The surface that this binder covers on zinc-type alcohol dehydrogenase-like protein PB24D3.08c, from Schizosaccharomyces pombe, is assembled from helices, strands and loops, with aromatic and aliphatic side chains lying among polar and charged ones.

Target sequence: MVSNNAVIIKKYLDSTAGYPVIGEHLAFEKREFDLENAQVDEETPVLLKNIYTSVDPYLRMRMQSPKHASYIPPLELGKPFYNSTVAKVVKSTLDQYKPGMDVVFVSGWEEYTFVSKQALGFLQPINNPYKLPLIDFVGSLGMPSQTAYCGLKHIGKPKAGETIYISAASGAVGQMAGQLAKAMGLHVVGSVGSDEKFKICLDSGYDSVFNYKKESPFKALPRLCPKGIDIYFENVGGETMDAVLENMNLQGRIIFCGAISQYNNPNPYRVKNLGMVLVKSLTIQGFIVANILPQYQEQYFEEMPKLIAEGKIKYKCDVYDGLESAPEAFIGMLQGKNSGKTIVKIADE

The binder is an 86-residue minibinder with three helices.

Starting sequence: SDLEGLSPSMRKMVENFQKGLDALEEQTKAVEAGKGDLDDLAVTVYQAWQAQQPPVLNKLFGKRVNRLVKRFFELYRREEEAKAKQ

Computed backbone of the complex, before any changes:
Amino acid sequence: MVSNNAVIIKKYLDSTAGYPVIGEHLAFEKREFDLENAQVDEETPVLLKNIYTSVDPYLRMRMQSPKHASYIPPLELGKPFYNSTVAKVVKSTLDQYKPGMDVVFVSGWEEYTFVSKQALGFLQPINNPYKLPLIDFVGSLGMPSQTAYCGLKHIGKPKAGETIYISAASGAVGQMAGQLAKAMGLHVVGSVGSDEKFKICLDSGYDSVFNYKKESPFKALPRLCPKGIDIYFENVGGETMDAVLENMNLQGRIIFCGAISQYNNPNPYRVKNLGMVLVKSLTIQGFIVANILPQYQEQYFEEMPKLIAEGKIKYKCDVYDGLESAPEAFIGMLQGKNSGKTIVKIADE
Amino acid sequence: SDLEGLSPSMRKMVENFQKGLDALEEQTKAVEAGKGDLDDLAVTVYQAWQAQQPPVLNKLFGKRVNRLVKRFFELYRREEEAKAKQ
């Protein structure tokens, strides 16, 4: 007998406000499991040992009753939470999923999970030629790094020695874009909305950072980019675009990833300097990662894991040891107490 | 076709995901016909929804996944209505 402890949803939340209460809405439960005699069969062909599970804010929405309609299915009362997990195959009836194989799957917040035959198409083998810690497969190799990589490679087309400016530099994409740009030999300038975010940007390899709420981009960019701007990674939009257009070099490239300052603004900022696109022969290109990633998928999975293994790319994770810590980790993350991506270590690799 | 620009490993991932959605379609039909477990369907629907987060899979299958999510919520509402009449 081995343990198969779990975190169980016990009761739905009454409203969209407030936090789950340990013991009332969710609880850690001690459970035992006869691993040695556990059977896999045609209906449940794979048994997984869970190693790291992701803790994400949208799990709170899954704690609401289905009658309060959501775009995602709710968790089921009396059953474990379940979310993206790195796991290891421990038993299988299938040659394609051999014992010892590392996988990503939406597993239970429990120590062992059976995979139904209906779910096999969603079980994703991990290819790990650089022998990265398994945590990276719910951490550093996700959407933010894919977005940064594809934007830089496809649109930015950087050359060593060029200057890049990145808005929203402390965000998940901005941290990855800054580190990638630095690894590519660029001079990296960023902006943030508050001074406490400077440290995370500098730790990500930014050469300089400014607070756009305290210093106008029109003043900061000439000062911090004395050779001009060759690449702009746009996440914010608005007035910053005009400041960038004034300071861009000939044949500069603008990676239009987002315009967060404009999405909910009833009076969006009207960009005034679009004539600079003509004068400086600029490229402005928007992208949806899904349209570009297929072209770069093989390259991304060769280069990003190598950079991580070499220590050139780092991703901050807030790791809680043991499944018994998951309720506290989840509530703390909802309260903004986390320091990086919240992950629970369920077992040793 | 949409598959021509894909590496062999990406093509395999897309093909496996498509097989997963075909199986989920059959599971959904079984529950609609009264021959399946709605709670098991809920788990599999969420597994598909989460697994289509990679951008290529979202582009190719996102609409199909969203339709399966909507069919799940319709089934849930029907079951709740039946309980309310008892």
């Amino acid at each position: 007998m081995v343990s198969n402890n779990a975190v169980i949803i016990k009761k739905y939340l009454d409203s969209t406000a407030g936090y789950p209460v340990i013991g009332e809405h969710l609880a850690f439960e001690k459970r035992e499991f006869d691993l040695e005699n556990a059977q896999v069969d045609e209906e449940t062909p794979v048994l997984l040992k869970n190693i790291y599970t992701s803790v994400d804010p949208y799990l709170r929405m899954r704690m609401q009753s289905p009658k309060h309609a959501s775009y995602i299915p709710p968790l089921e009362l009396g059953k474990p939470f379940y979310n993206s997990t790195v796991a290891k195959v421990v038993k299988s009836t299938l040659d394609q999923y051999k014992p010892g194989m590392d996988v990503v799957f939406v597993s239970g917040w429990e120590e062992y999970t059976f995979v139904s035959k209906q779910a096999l198409g969603f079980l994703q083998p991990i290819n790990n030629p650089y022998k990265l810690p398994l945590i990276d497969f719910v951490g550093s190799l996700g959407m933010p790094s894919q977005t940064a990589y594809c934007g830089l490679k496809h649109i930015g087309k950087p050359k060593a020695g060029e200057t890049i400016y990145i808005s929203a530099a402390s965000g998940a994409v901005g941290q990855m874009a800054g580190q990638l740009a630095k690894a590519m030999g660029l001079h990296v300038v960023g902006s943030v909305g508050s001074d406490e975010k400077f440290k995370i940007c500098l730790d990500s390899g930014y050469d300089s950072v400014f607070n756009y709420k305290k210093e106008s981009p029109f003043k900061a960019l000439p000062r911090l980019c004395p050779k001009g701007i060759d690449i702009y990674f746009e996440n914010v939009g608005g007035e910053t675009m005009d400041a960038v257009l004034e300071n861009m070099n000939l044949q500069g490239r603008i990676i239009f990833c987002g315009a967060i300052s404009q999405y909910n603004n009833p009076n969006p900022y009207r960009v005034k300097n679009l004539g600079m696109v003509l004068v400086k022969s600029l490229t402005i290109q928007g992208f949806i990662v899904a349209n570009i990633l297929p072209q770069y998928q093989e390259q991304y999975f060769e280069e990003m894991p190598k950079l991580i293994a070499e220590g050139k790319i780092k991703y901050k994770c807030d790791v809680y040891d043991g499944l018994e810590s998951a309720p506290e980790a989840f509530i703390g993350m909802l309260q903004g107490k986390n320091s990086g991506k919240t992950i629970v270590k369920i077992a040793d690799e | 076709s949409d598959l021509e620009g894909l590496s062999p490993s990406m093509r395999k991932m897309v093909e496996n995901f498509q097989k997963g959605l075909d199986a989920l379609e059959e599971q959904t039909k079984a529950v609609e016909a009264g021959k399946g477990d709605l709670d098991d369907l809920a788990v599999t629907v969420y597994q598909a929804w989460q697994a289509q987060q990679p951008p290529v899979l979202n582009k190719l299958f996102g609409k199909r996944v969203n339709r399966l999510v909507k069919r799940f919520f319709e089934l849930y509402r029907r079951e709740e209505e039946a309980k309310a009449k008892q």

Every structure here is computed, and so is each rise or fall in binding; none has been checked by measurement. Each variant is compared with the reference, meaning the best design so far.

## Position 48

Problem: What happens when the binder takes A to T at position 48, in helix 2?

Solution: Predicted affinity falls, and the starting design remains the reference. A48 rests against the target's F122. Threonine is larger and more polar, so it may fit poorly beside that ring, but the variant cannot be placed reliably enough to tell.

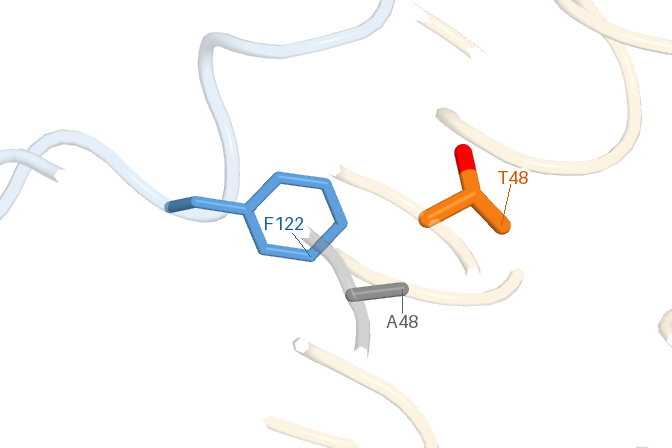
A to T at position 48 beside target F122, with the old side chain gray, the new one orange and the target blue. Only one of the repeated predictions is pictured each time, with dashes for its possible hydrogen bonds; a bond that most other predictions lack is treated as absent in the text.

## Position 21

Problem: How does L to V at position 21, in helix 1, fare?

Solution: Computed binding is about level, so the reference stays. L21 also leans on target F122, which the shorter valine only grazes. Elsewhere, binder F72 loses touch with target P73. Apparently neither contact is decisive here.

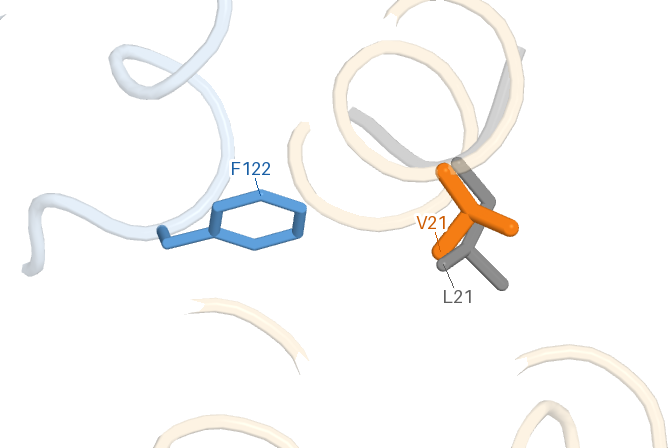
L to V at position 21, with target F122.

## Positions 43 and 51

Problem: Helix 2 receives V to N at position 43 and A to Q at position 51. Which way does the prediction move?

Solution: Computed binding goes down, and both mutations are dropped. In the reference, V43 meets target Y82 and A51 meets target F122. Polar amides may suit those sites poorly, but with no dependable model of the complex, neither mutation can be singled out.

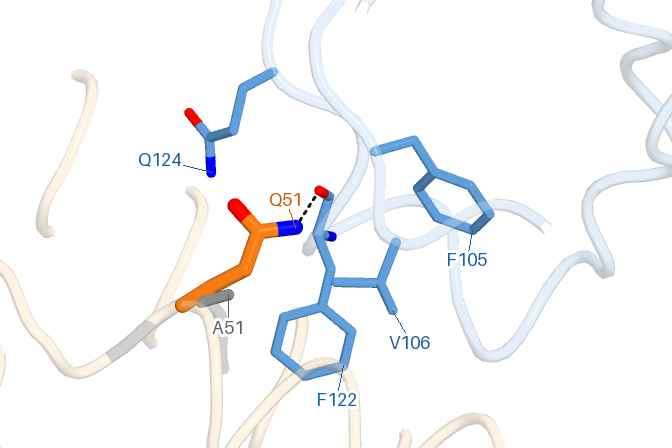
A to Q at position 51, with target F105, V106, F122 and Q124.

## Position 43

Problem: What about V to K at position 43 on its own?

Solution: Predicted affinity rises sharply, and this variant becomes the reference. Like valine, lysine lies against target Y82, as its long hydrocarbon stem allows. Its positive tip might also favor the nearby target E76, although no salt bridge appears. Binder L6 and F73 lose contact with target P294 and P74 respectively, and binder Q50 loses its hydrogen bond to target S84, so the contacts alone do not explain the gain.

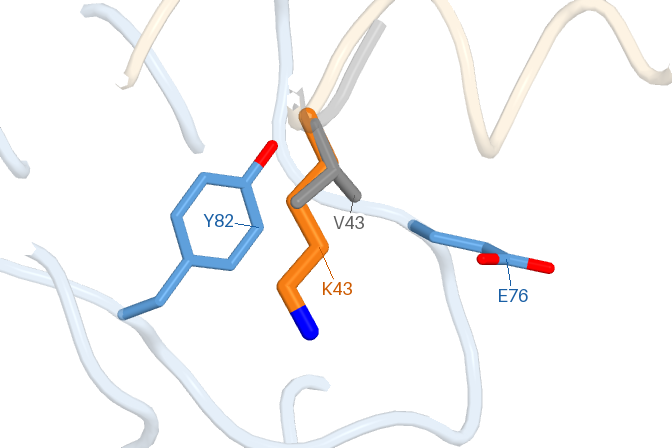
V to K at position 43, with target E76 and Y82.

## Positions 54 and 69

Problem: What follows from P to N at position 54, in a loop, together with V to A at position 69, in helix 3?

Solution: There is a predicted gain, and both mutations join the reference. Neither position holds a lasting contact with the target before or after, although binder L6 returns to target P294. Replacing a rigid proline or trimming a valine might let the helices settle differently, but the cause is unclear.

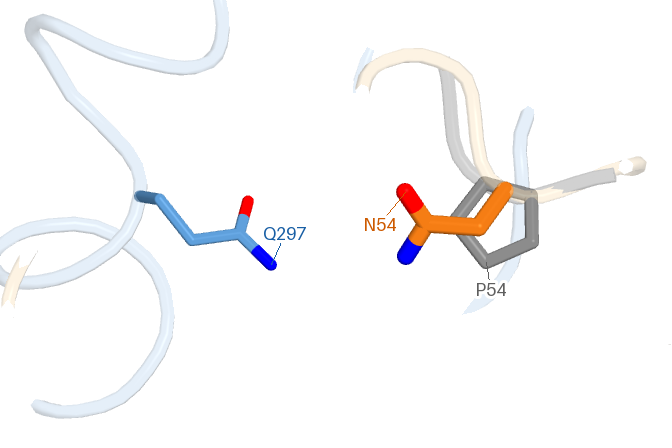
P to N at position 54, with target Q297.

## Position 46

Problem: How does the design respond to Y to D at position 46, in helix 2?

Solution: The predicted loss is large, and tyrosine stays. Y46 nestles among target Y58, R62, I72, P73, Y82 and V106 and hydrogen-bonds to N83. Aspartate forms a salt bridge with R62 but otherwise reaches only Y82, while binder V45 parts from target P73. A charge pair seems a poor trade for the broad coverage of an aromatic ring.

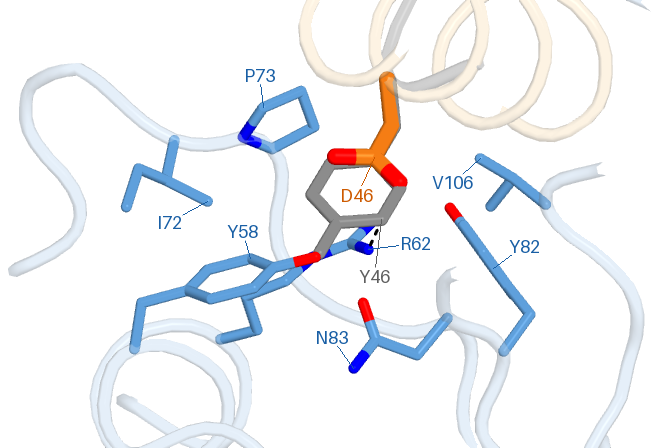
Y to D at position 46, with target Y58, R62, I72, P73, Y82, N83 and V106.

## Positions 50 and 73

Problem: Take Q to F at position 50, in helix 2, and F to H at position 73, in helix 3. What do you expect?

Solution: Predicted affinity falls, leaving the reference unchanged. Q50 hydrogen-bonds to target Y58 and N83; phenylalanine touches S84 and V106 but cannot make those bonds. Binder F73 lies along the target loop from S70 to P73, whereas histidine shifts toward A69, bonding to the S70 backbone and giving up I72 and P73. Either exchange could be responsible.

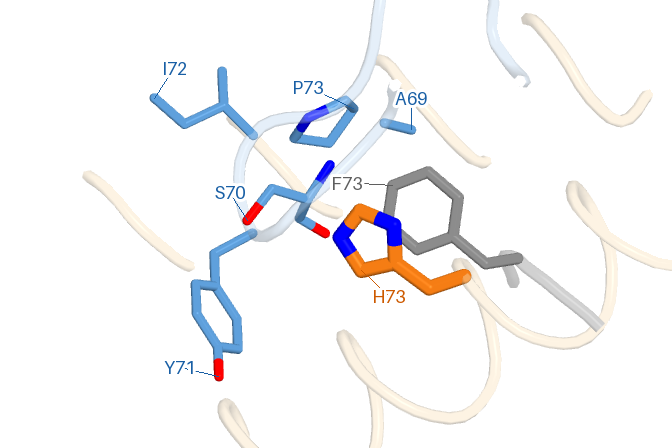
F to H at position 73, with target A69, S70, Y71, I72 and P73.

## Positions 46 and 55

Problem: What comes of Y to K at position 46 combined with P to T at position 55, in helix 3?

Solution: Computed binding goes down steeply, and neither mutation is kept. The variant has no trustworthy placement on the target. It removes both the well-surrounded Y46 ring and a proline that sits against target M143, V289, A290 and L293, so two largely nonpolar patches may be disturbed at once.

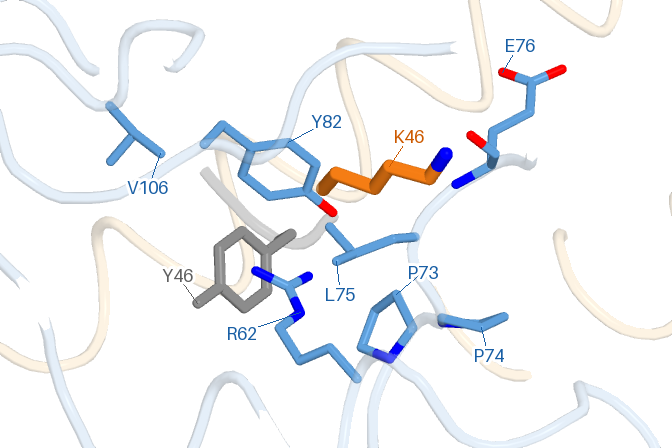
Y to K at position 46, with target residues including R62, P73, Y82 and V106.

## Positions 27 and 47

Problem: Where do Q to G at position 27, in helix 1, and Q to V at position 47, in helix 2, lead?

Solution: They bring a large predicted loss, and the reference holds. Q27 touches target Q118, while Q47 lies against target F105, V106 and F122 and hydrogen-bonds to the V106 backbone. Valine's side chain cannot form that bond, and glycine tends to loosen helices. Both remain possible reasons, since the variant's binding geometry is uncertain.

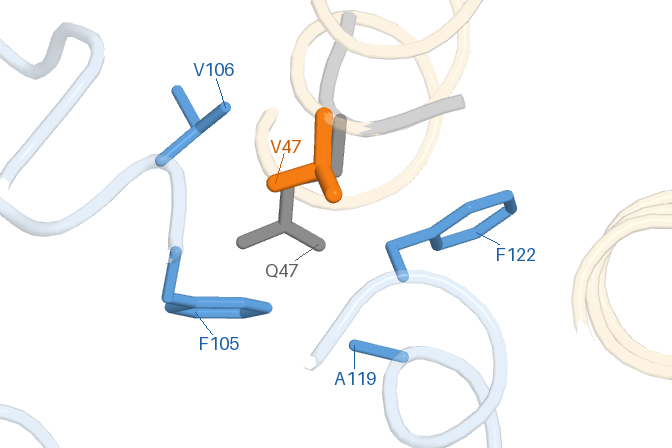
Q to V at position 47, with target F105, V106, A119 and F122.

## Positions 47 and 76

Problem: What is the effect of Q to L at position 47 with Y to I at position 76, in helix 3?

Solution: Predicted affinity falls a long way, so the pair is discarded. Leucine keeps glutamine's neighbors and adds target A119, but lacks the backbone hydrogen bond. At position 76, isoleucine retains target P66 and loses P74. Binder L6, S7 and Q27 also disengage, while binder E80 reaches target K67. Extra nonpolar contact may not replace the bond, though the two mutations are not separated.

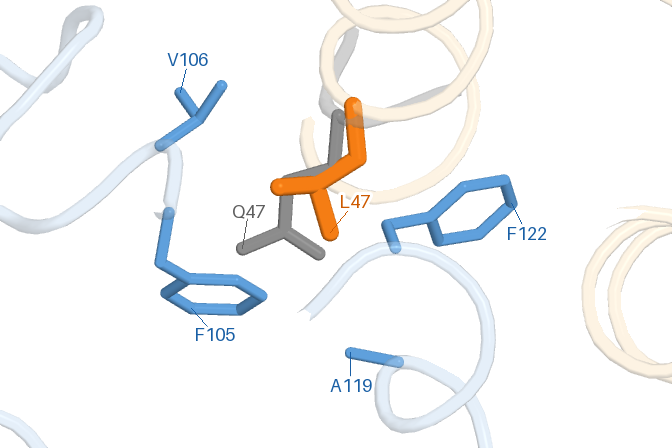
Q to L at position 47, with target F105, V106, A119 and F122.

## Positions 16 and 20

Problem: Helix 1 takes N to S at position 16 and G to I at position 20. What is the result?

Solution: Computed binding goes far down, and the reference stands. N16 and G20 only skim the target, the first at Q96, Y97 and G121, the second at Q118, G121 and F122. The variant yields no reliable complex. Perhaps isoleucine needs room that glycine does not, but serine may contribute too.

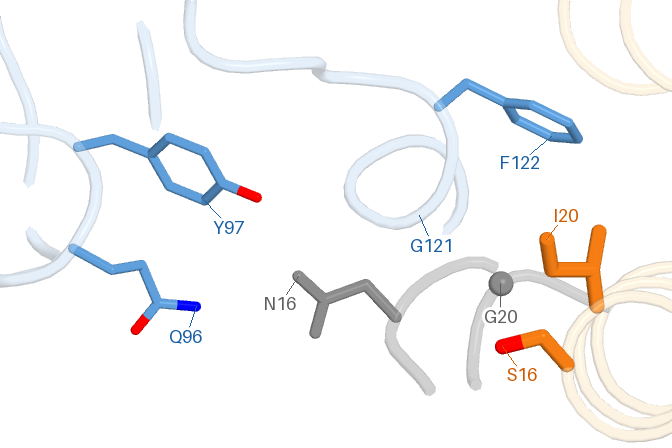
G to I at position 20 and N to S at position 16, with target Q96, Y97, G121 and F122.

## Positions 6 and 7

Problem: In the binder's opening loop, what do L to D at position 6 and S to T at position 7 do?

Solution: The outcome is a predicted loss, and neither is retained. L6 rests on target P294, whereas aspartate finds no stable partner. S7 meets target E298, which threonine merely brushes. This edge of the interface seems to loosen, plausibly because a charged group suits a proline ring less well than leucine does.

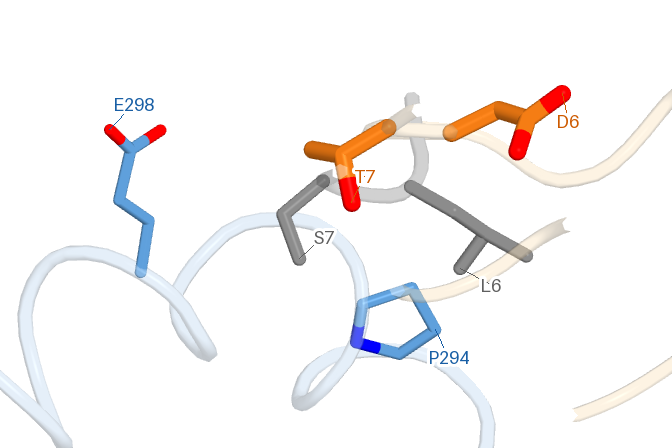
S to T at position 7 and L to D at position 6, with target P294 and E298.

## Positions 17 and 39

Problem: Consider F to I at position 17, in helix 1, and D to F at position 39, in helix 2. Which way does it go?

Solution: Computed binding goes up strongly, making this the reference. Isoleucine preserves the contact with target F122. D39 holds a negative charge close to target E76, and phenylalanine touches the same residue without that repulsion. This relief is a plausible cause, but it is not isolated, and binder D37 now approaches E76 instead. The gain comes even though binder A51 leaves target F122 and binder P55 leaves target L293.

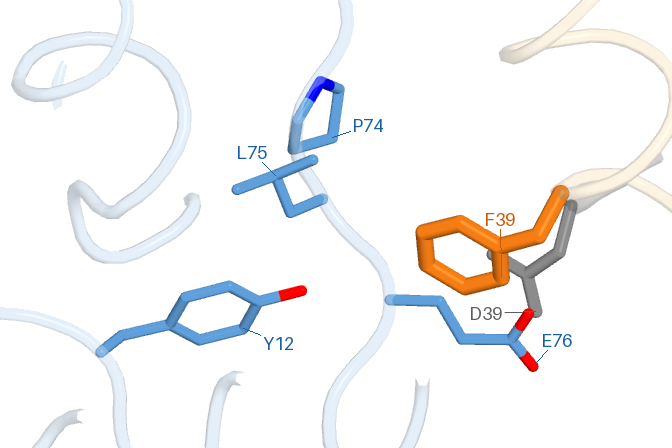
D to F at position 39, with target Y12, P74, L75 and E76.

## Positions 72 and 73

Problem: How do F to M at position 72 and F to I at position 73, both in helix 3, perform?

Solution: Predicted affinity falls, and both phenylalanines stay. F72 covers target P73 and P74, while methionine reaches only P73. At position 73, isoleucine keeps target S70 and adds A69 but surrenders Y71, I72 and P73. Broad rings appear to cover this loop better.

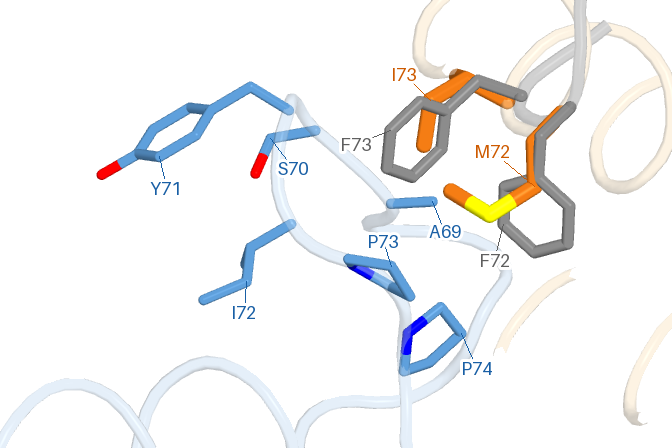
F to I at position 73 and F to M at position 72, with the target stretch from A69 to P74.

## Positions 17 and 46

Problem: What if I to F at position 17 accompanies Y to E at position 46?

Solution: Computed binding goes down, so the reference is kept. Either residue at position 17 meets target F122. Glutamate retains target R62 and Y82 and hydrogen-bonds to Y58, but loses I72, P73, V106 and the bond to N83. Binder W49 also separates from target Y58 and I72. The earlier aspartate result points to the missing tyrosine, although position 17 may share the cost.

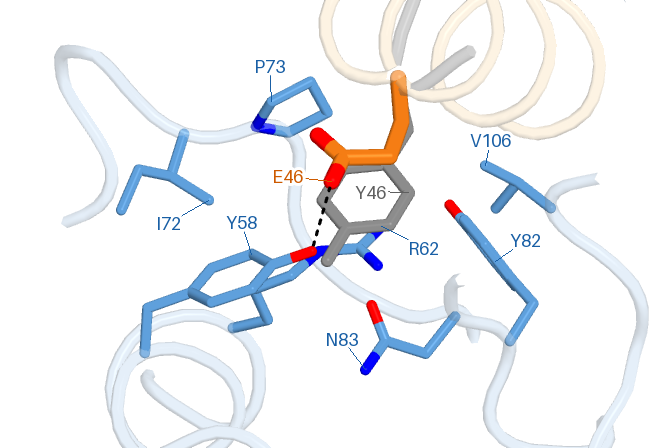
Y to E at position 46, with target Y58, R62, I72, P73, Y82, N83 and V106.

## Positions 17 and 47

Problem: What does I to V at position 17 give alongside Q to V at position 47?

Solution: A predicted loss follows, and neither mutation is adopted. V17 still touches target F122. V47 keeps target V106 and F122 but loses F105 and the backbone hydrogen bond. Every replacement of Q47 accompanies a loss, which suggests that its amide matters, though none is tested alone.

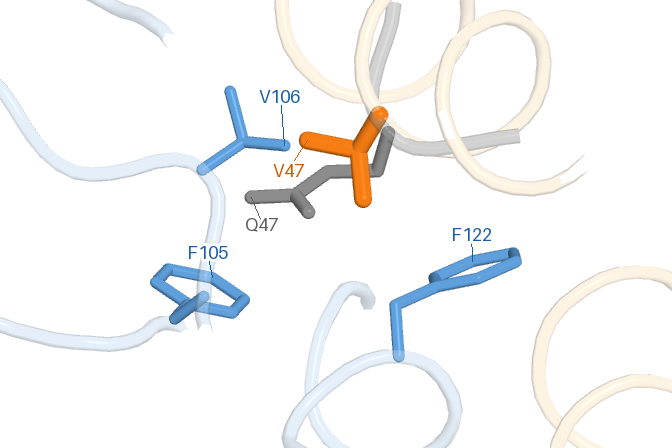
Q to V at position 47, with target F105, V106 and F122.

## What the predictions favor

The best design, with predicted affinity far above the start, carries F to I at position 17, D to F at position 39, V to K at position 43, P to N at position 54 and V to A at position 69.

Final sequence: SDLEGLSPSMRKMVENIQKGLDALEEQTKAVEAGKGDLFDLAKTVYQAWQAQQNPVLNKLFGKRVNRLAKRFFELYRREEEAKAKQ

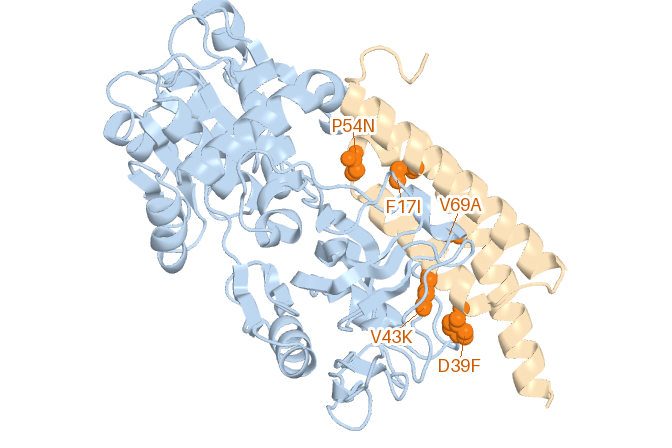
The whole final complex, with the target pale blue, the binder pale orange and side chains that differ from the start as orange spheres.

The predictions favor an interface centered on binder helix 2: lysine at 43 against target Y82, tyrosine at 46 spanning target R62, P73 and their neighbors, and glutamines at 47 and 50 for hydrogen bonds. The evidence is clearest for 43 and 46, which are each mutated alone.

Around that center, they favor phenylalanines at binder positions 72 and 73 along the target loop, leucine at 6, nonpolar residues at 17 and 21 against target F122, and an uncharged residue such as phenylalanine at 39 beside target E76. They argue against charged replacements at 46 and, more tentatively, against added bulk at 20, 48 and 51 or trading the amides at 47 and 50 for purely nonpolar side chains.